# Swapping side chains on a nanobody against a cohesin domain-containing protein

A lone tyrosine stood out among the aliphatic and polar side chains at this site on a cohesin domain-containing protein from the Bacteroidota/Chlorobiota group. The structures and binding effects below were all predicted, and may be mistaken.

Target: MSQRKTYRYKNLSVAVQDNEDVTFTVDFISDVNTSYTLVDIPGNNDPEIDDEGSALLGKGSDLRSEKTIVVCDVDNLADQEDRITINFLVNGEVIVPFDKPKSEEPRPIIVLKIKFPEP

Starting nanobody: DVQLVESGGGLVQAGGSLRVSCAASGRGFDYLTMGWFRQAPGKEREFVAAISGRDGSTYYADSVKGRFTISRDSAKNTVYLQMNSLKPEDTAVYYCAADYMIQRSSYGRPSEYDYWGQGTQVTVSS

Folding the sequences together gives this model.
Amino acid sequence: MSQRKTYRYKNLSVAVQDNEDVTFTVDFISDVNTSYTLVDIPGNNDPEIDDEGSALLGKGSDLRSEKTIVVCDVDNLADQEDRITINFLVNGEVIVPFDKPKSEEPRPIIVLKIKFPEP
Amino acid sequence: DVQLVESGGGLVQAGGSLRVSCAASGRGFDYLTMGWFRQAPGKEREFVAAISGRDGSTYYADSVKGRFTISRDSAKNTVYLQMNSLKPEDTAVYYCAADYMIQRSSYGRPSEYDYWGQGTQVTVSS
């Protein structure tokens, strides 16, 4: 049985100020029926996003000790879609403009590993 | 981040069996690919076995096929390596490794795994 293809972005870096609120957003451009995004931040606060939306990760100063891990599980894309197009954003800025043909993998898993250094 | 703790190593006679365990901390256990690597003194680290959390697919090094079985228990966030028909050549430090959703063609590549345990010694006597 073939494994679902995973797209991994391990070297992402977004500079943030110590007192800056850091918000992560999953924005599906393609129509999706079912997806789930897990966000694993330093410490014990682990937000979740069902389908699409935003999660507050915390202040920049709270996010520096380890990478933030995002796992986006696209389980069921609408049948009419030919491409899987998703913007992943930090504080309104696109950090990954994901855009892949559905024929390559109709149920992708997308992994982001993000550092939040000082400017 | 993911922290990995191995346990269950020890001394066993050739032909015997042993089970080693790797407990993972952190979220997303079902999205982790977890594997076992081993390193004997003076040798390079070699791949033993891996299992995907998402679909349960497994892959084994040729040297252990038919003797070792990798399995997982999602309730305990733990992966097991059941080692049967042990040979002195199996003597090594066994390391648990993990990363999110490694592709099966890459399971045997240590560079694909960002998270590593401290290792557990397995010694197989003649």

Numbering runs sequentially along each chain, without an antibody scheme. Residues belong to the nanobody unless assigned to the target. Each round was compared with the reference, the best design up to that point.

## Round 1: Y31F

Y31F was predicted to impair binding. In CDR1, Y31 had rested against target Y36, V71 and D73, hydrogen bonding to the aspartate. Phenylalanine lost that bond and the Y36 contact, suggesting that the hydroxyl helped seat the ring.

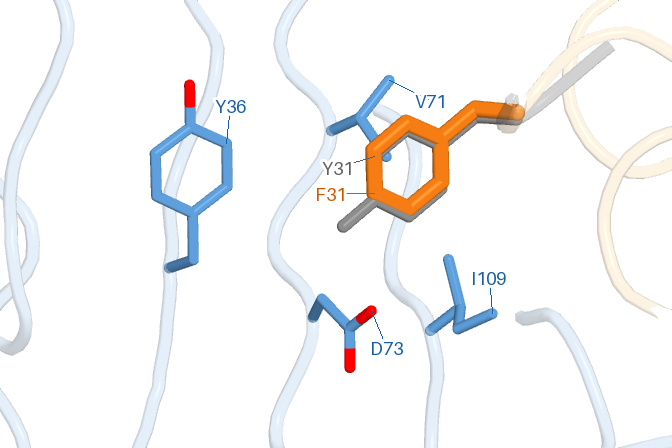
Y31F beside target Y36, V71 and D73, with the old side chain gray, the new one orange and target residues blue. Throughout, dashed lines are the polar contacts of just the one model drawn; the description keeps to bonds found in a majority of the models.

## Round 2: M101F+Q103S

M101F+Q103S came out far behind in the prediction. In CDR3, F101 kept methionine's contacts with target T6 and I109 and added a backbone bond to target R8, while position 103 stayed peripheral. The Y31 bond to target D73 and the E112 salt bridge to target R8 disappeared, though neither swap could be blamed individually.

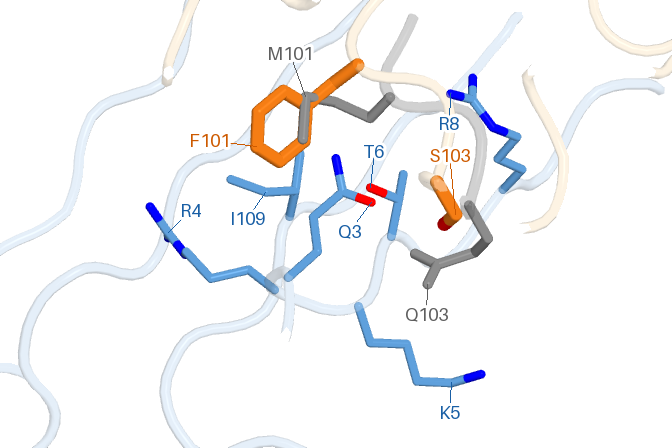
M101F+Q103S near target T6, R8 and I109.

## Round 3: S52N

S52N was superior by the score and became the reference. Both side chains at this CDR2 position only grazed target Q3, but nearby D55 gained a hydrogen bond to it. Asparagine may have helped indirectly by shaping the loop.

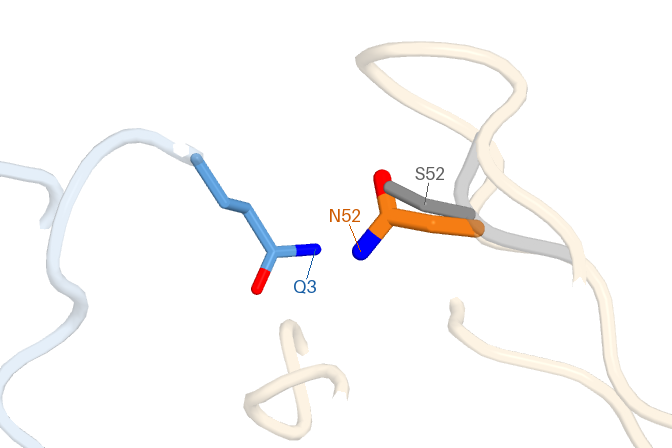
S52N near target Q3.

## Round 4: Y115D

Y115D left predicted binding essentially unchanged and was not kept. Late in CDR3, tyrosine had brushed target I69 and K113, whereas aspartate found no lasting partner. The ring apparently contributed little here.

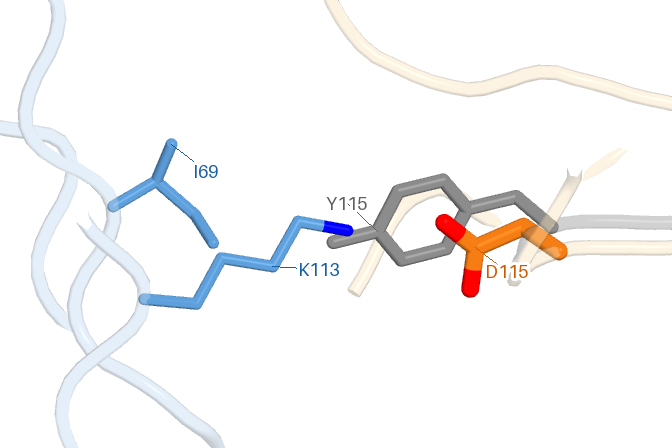
Y115D near target I69 and K113.

## Round 5: D99T

D99T came out level in the prediction, so the reference stayed. Threonine gave up this CDR3 position's salt bridges to target R8, K10 and K113. New backbone bonds from framework D1 to target I41 and G43 may have compensated.

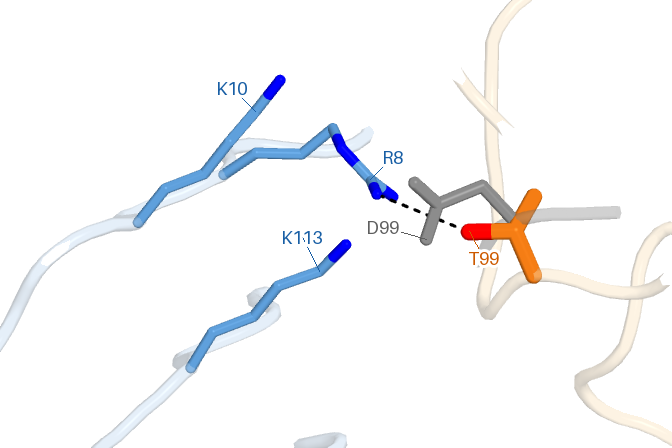
D99T facing target R8, K10 and K113.

## Round 6: Y107F

Y107F was inferior by the score. Removing this CDR3 hydroxyl broke its hydrogen bond to target Q3, and the bonds from D55 to target Q3 and from Q103 to the target R4 backbone also went. The tyrosine probably supported a small polar network.

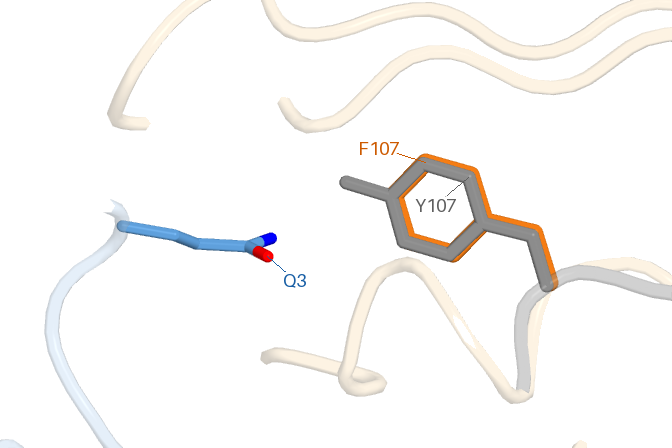
Y107F beside target Q3.

## Round 7: G28E

G28E was predicted to diminish binding sharply. Glycine in CDR1 had scarcely reached target L38. Glutamate leaned against it but brought negative charge close to target E48, and repulsion likely outweighed the added contact.

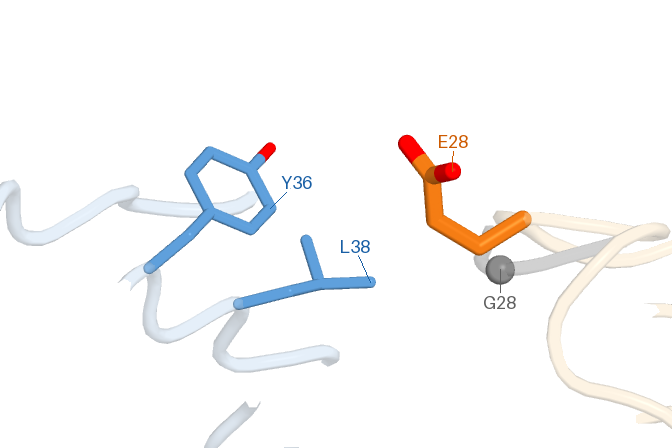
G28E near target Y36 and L38.

## Round 8: S57N+Y107R

S57N+Y107R fell well behind in the prediction. Position 57 in CDR2 remained at the fringe of target Q3, and arginine failed to reproduce tyrosine's bond to it. D55 and Q103 lost the same bonds as with Y107F, although the extra penalty could not be assigned to either swap.

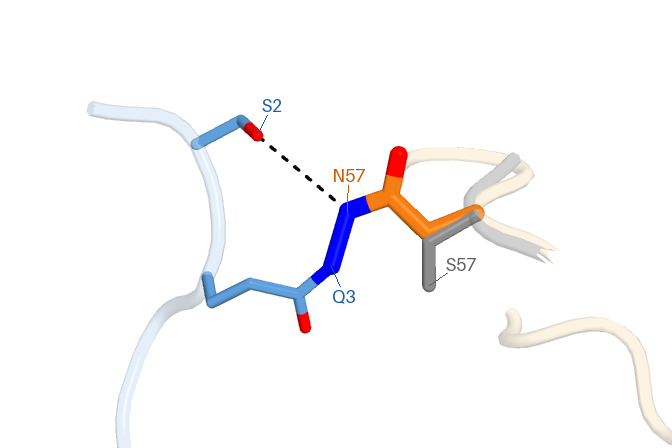
S57N near target S2 and Q3.

## Round 9: Y31H+D99Q

Y31H+D99Q was far inferior by the score. The pair replaced the ring against target Y36, V71 and D73 and the charge facing target R8, K10 and K113. No reliable pose emerged, so the new contacts were unknown.

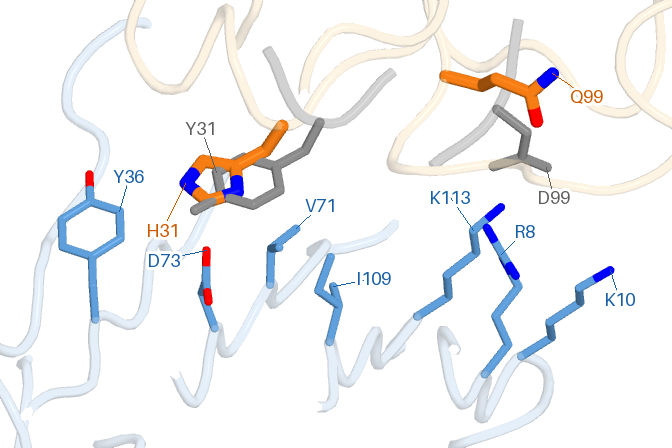
Y31H+D99Q with target Y36, V71, D73, R8, K10 and K113.

## Round 10: D114E+Y115F

D114E+Y115F was predicted to boost binding, and both CDR3 swaps were carried forward. D114 had paired with target K10 and K113, while the longer glutamate paired with target K67 and K113. F115 settled onto target I69, which tyrosine had only skimmed. Greater reach and hydrophobic contact were both plausible causes, but were not tested separately.

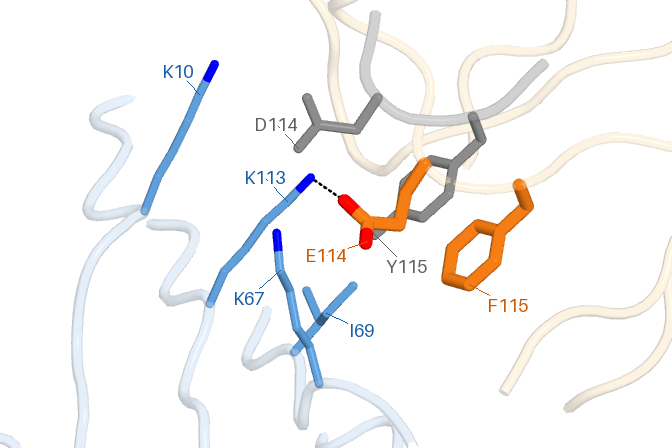
D114E+Y115F among target K10, K67, I69 and K113.

## Round 11: D55R+Q103P

D55R+Q103P was predicted to impair binding severely. Arginine lost aspartate's bond to target Q3, and proline lost glutamine's bonds to target T6 and the R4 backbone. M101's backbone bond to target T6 and Y107's bond to target Q3 vanished too. Added positive charge near a basic segment, or a constrained CDR3, could have been responsible.

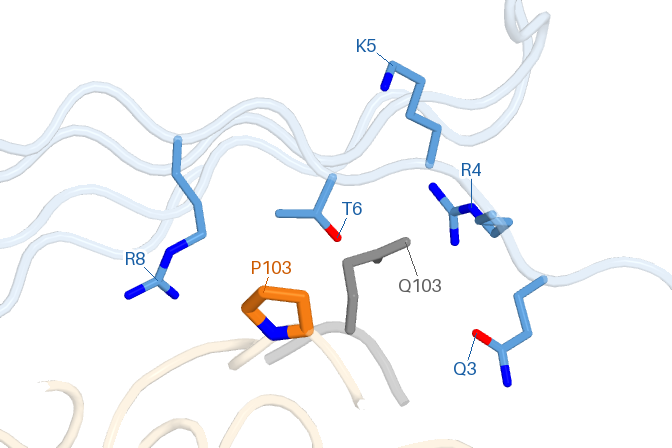
Q103P beside target R4, K5 and T6.

## Round 12: R27E

With R27E, the design came out far behind in the prediction. This CDR1 arginine had lain against target L38, bonded to the target D46 backbone and formed a salt bridge with target E48. Glutamate gave no trustworthy pose, plausibly because it placed an acid against an acidic patch.

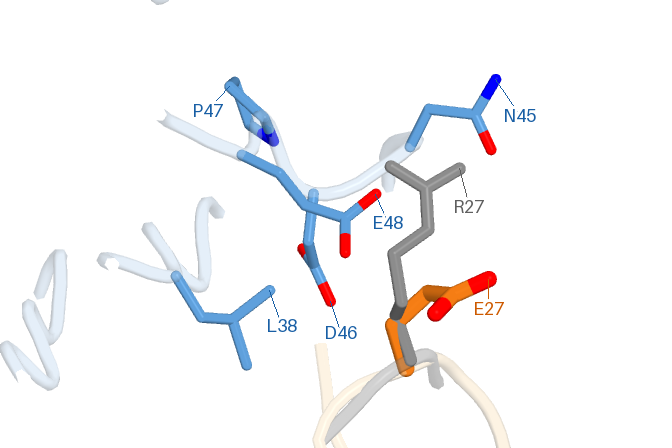
R27E laid onto the earlier design's pose, near target L38, D46 and E48.

## Round 13: Y100L

Y100L was markedly inferior by the score. In CDR3, tyrosine had covered target D40, I69 and V71, bonding to D40 and, through its backbone, to target R8. Leucine contacted target V71 and V111 and made neither bond. It presumably lacked the reach and polar tip this spot favored.

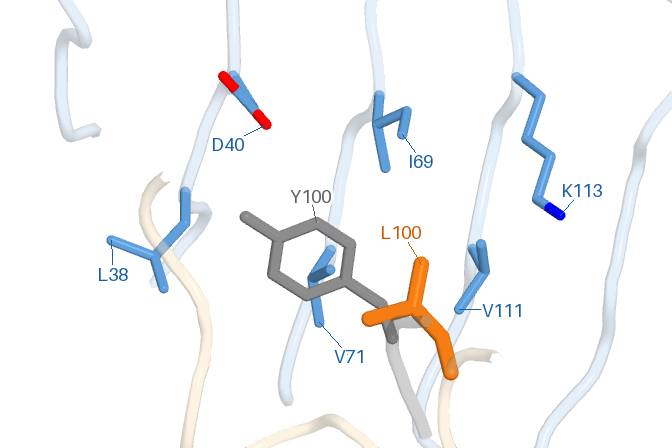
Y100L among target D40, I69, V71 and V111.

## Round 14: Y100M

Y100M was also predicted to diminish binding greatly. Methionine preserved the backbone bond to target R8 and lay on target V71 and V111, but missed target D40 and I69. Those losses, shared with leucine, offered the likelier explanation for both results.

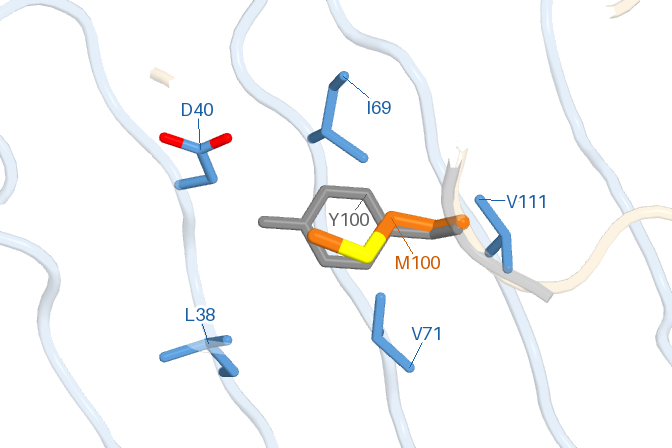
Y100M among target D40, I69, V71 and V111.

## Round 15: Y31G+Q103P

Y31G+Q103P trailed badly in the prediction, with no dependable pose. Glycine removed the ring that had met target Y36, V71 and D73, and proline removed the amide that had bonded to target R4 and T6. Their separate costs remained unknown.

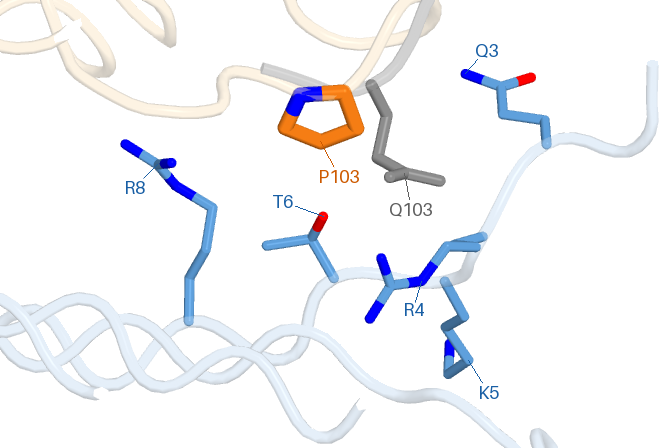
Q103P near target R4, K5 and T6.

## Round 16: I102L

I102L was predicted to improve binding and became the reference. Both isomers made only glancing contact with target Q3 and R8 from CDR3. E114 gained contact with target I69, but the local contacts did not explain the improvement.

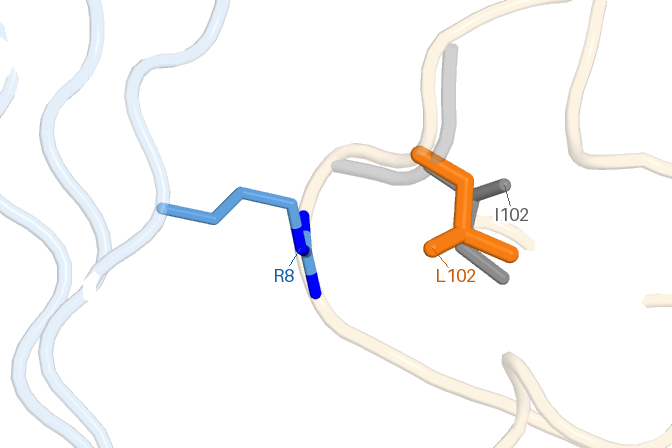
I102L near target R8.

## Round 17: G28Y+Y31F

G28Y+Y31F came out behind in the prediction. Unlike glycine, Y28 lay on target L38 and D46 and bonded to the target P47 backbone. F31 traded target V71 for L38 and again lacked the bond to target D73. That loss may have mattered, as in round 1, but G28Y was never tested alone.

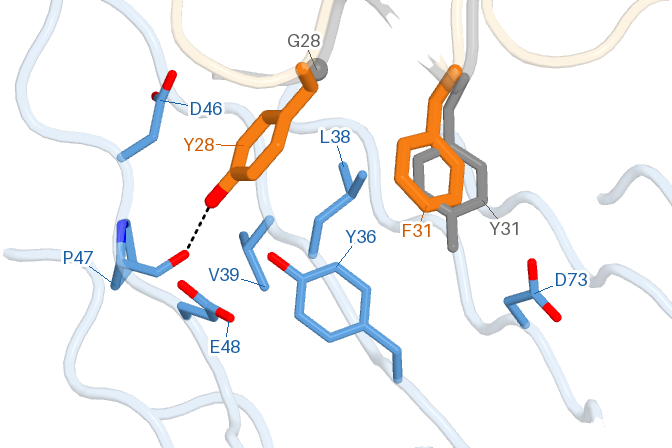
G28Y+Y31F near target Y36, L38, D46, P47 and D73.

## What this target wants from a binder

The best design was the round 16 reference, carrying S52N+I102L+D114E+Y115F. It was far superior to the start by the score, and its interface was modelled with confidence.

Final nanobody: DVQLVESGGGLVQAGGSLRVSCAASGRGFDYLTMGWFRQAPGKEREFVAAINGRDGSTYYADSVKGRFTISRDSAKNTVYLQMNSLKPEDTAVYYCAADYMLQRSSYGRPSEYEFWGQGTQVTVSS

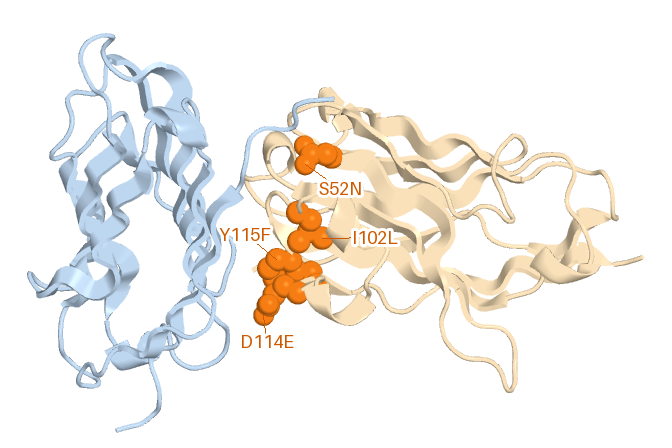
The final complex, with the target pale blue, the nanobody pale orange and side chains changed from the start as orange spheres.

The predictions favored tyrosines at 31, 100 and 107, whose hydroxyls could reach target D73, D40 and Q3 respectively. At 31 and 100, the rings also covered the surface around target V71. Charge matching was favored too, with arginine at 27 facing target E48 and glutamate at 114 between target K67 and K113, the latter alongside phenylalanine at 115 on target I69.

Along the target's N-terminal segment, the preferred design kept D55 and Q103 as hydrogen-bonding partners and M101 against target T6 and I109. Asparagine at 52 and leucine at 102 seemed to help indirectly, while D99 tolerated threonine despite its salt bridges.

The predictions argued against acids at 27 or 28, aliphatic replacements at 100, and removing the hydroxyl at 31 or 107. Proline at 103 also looked risky, though it appeared only in paired swaps.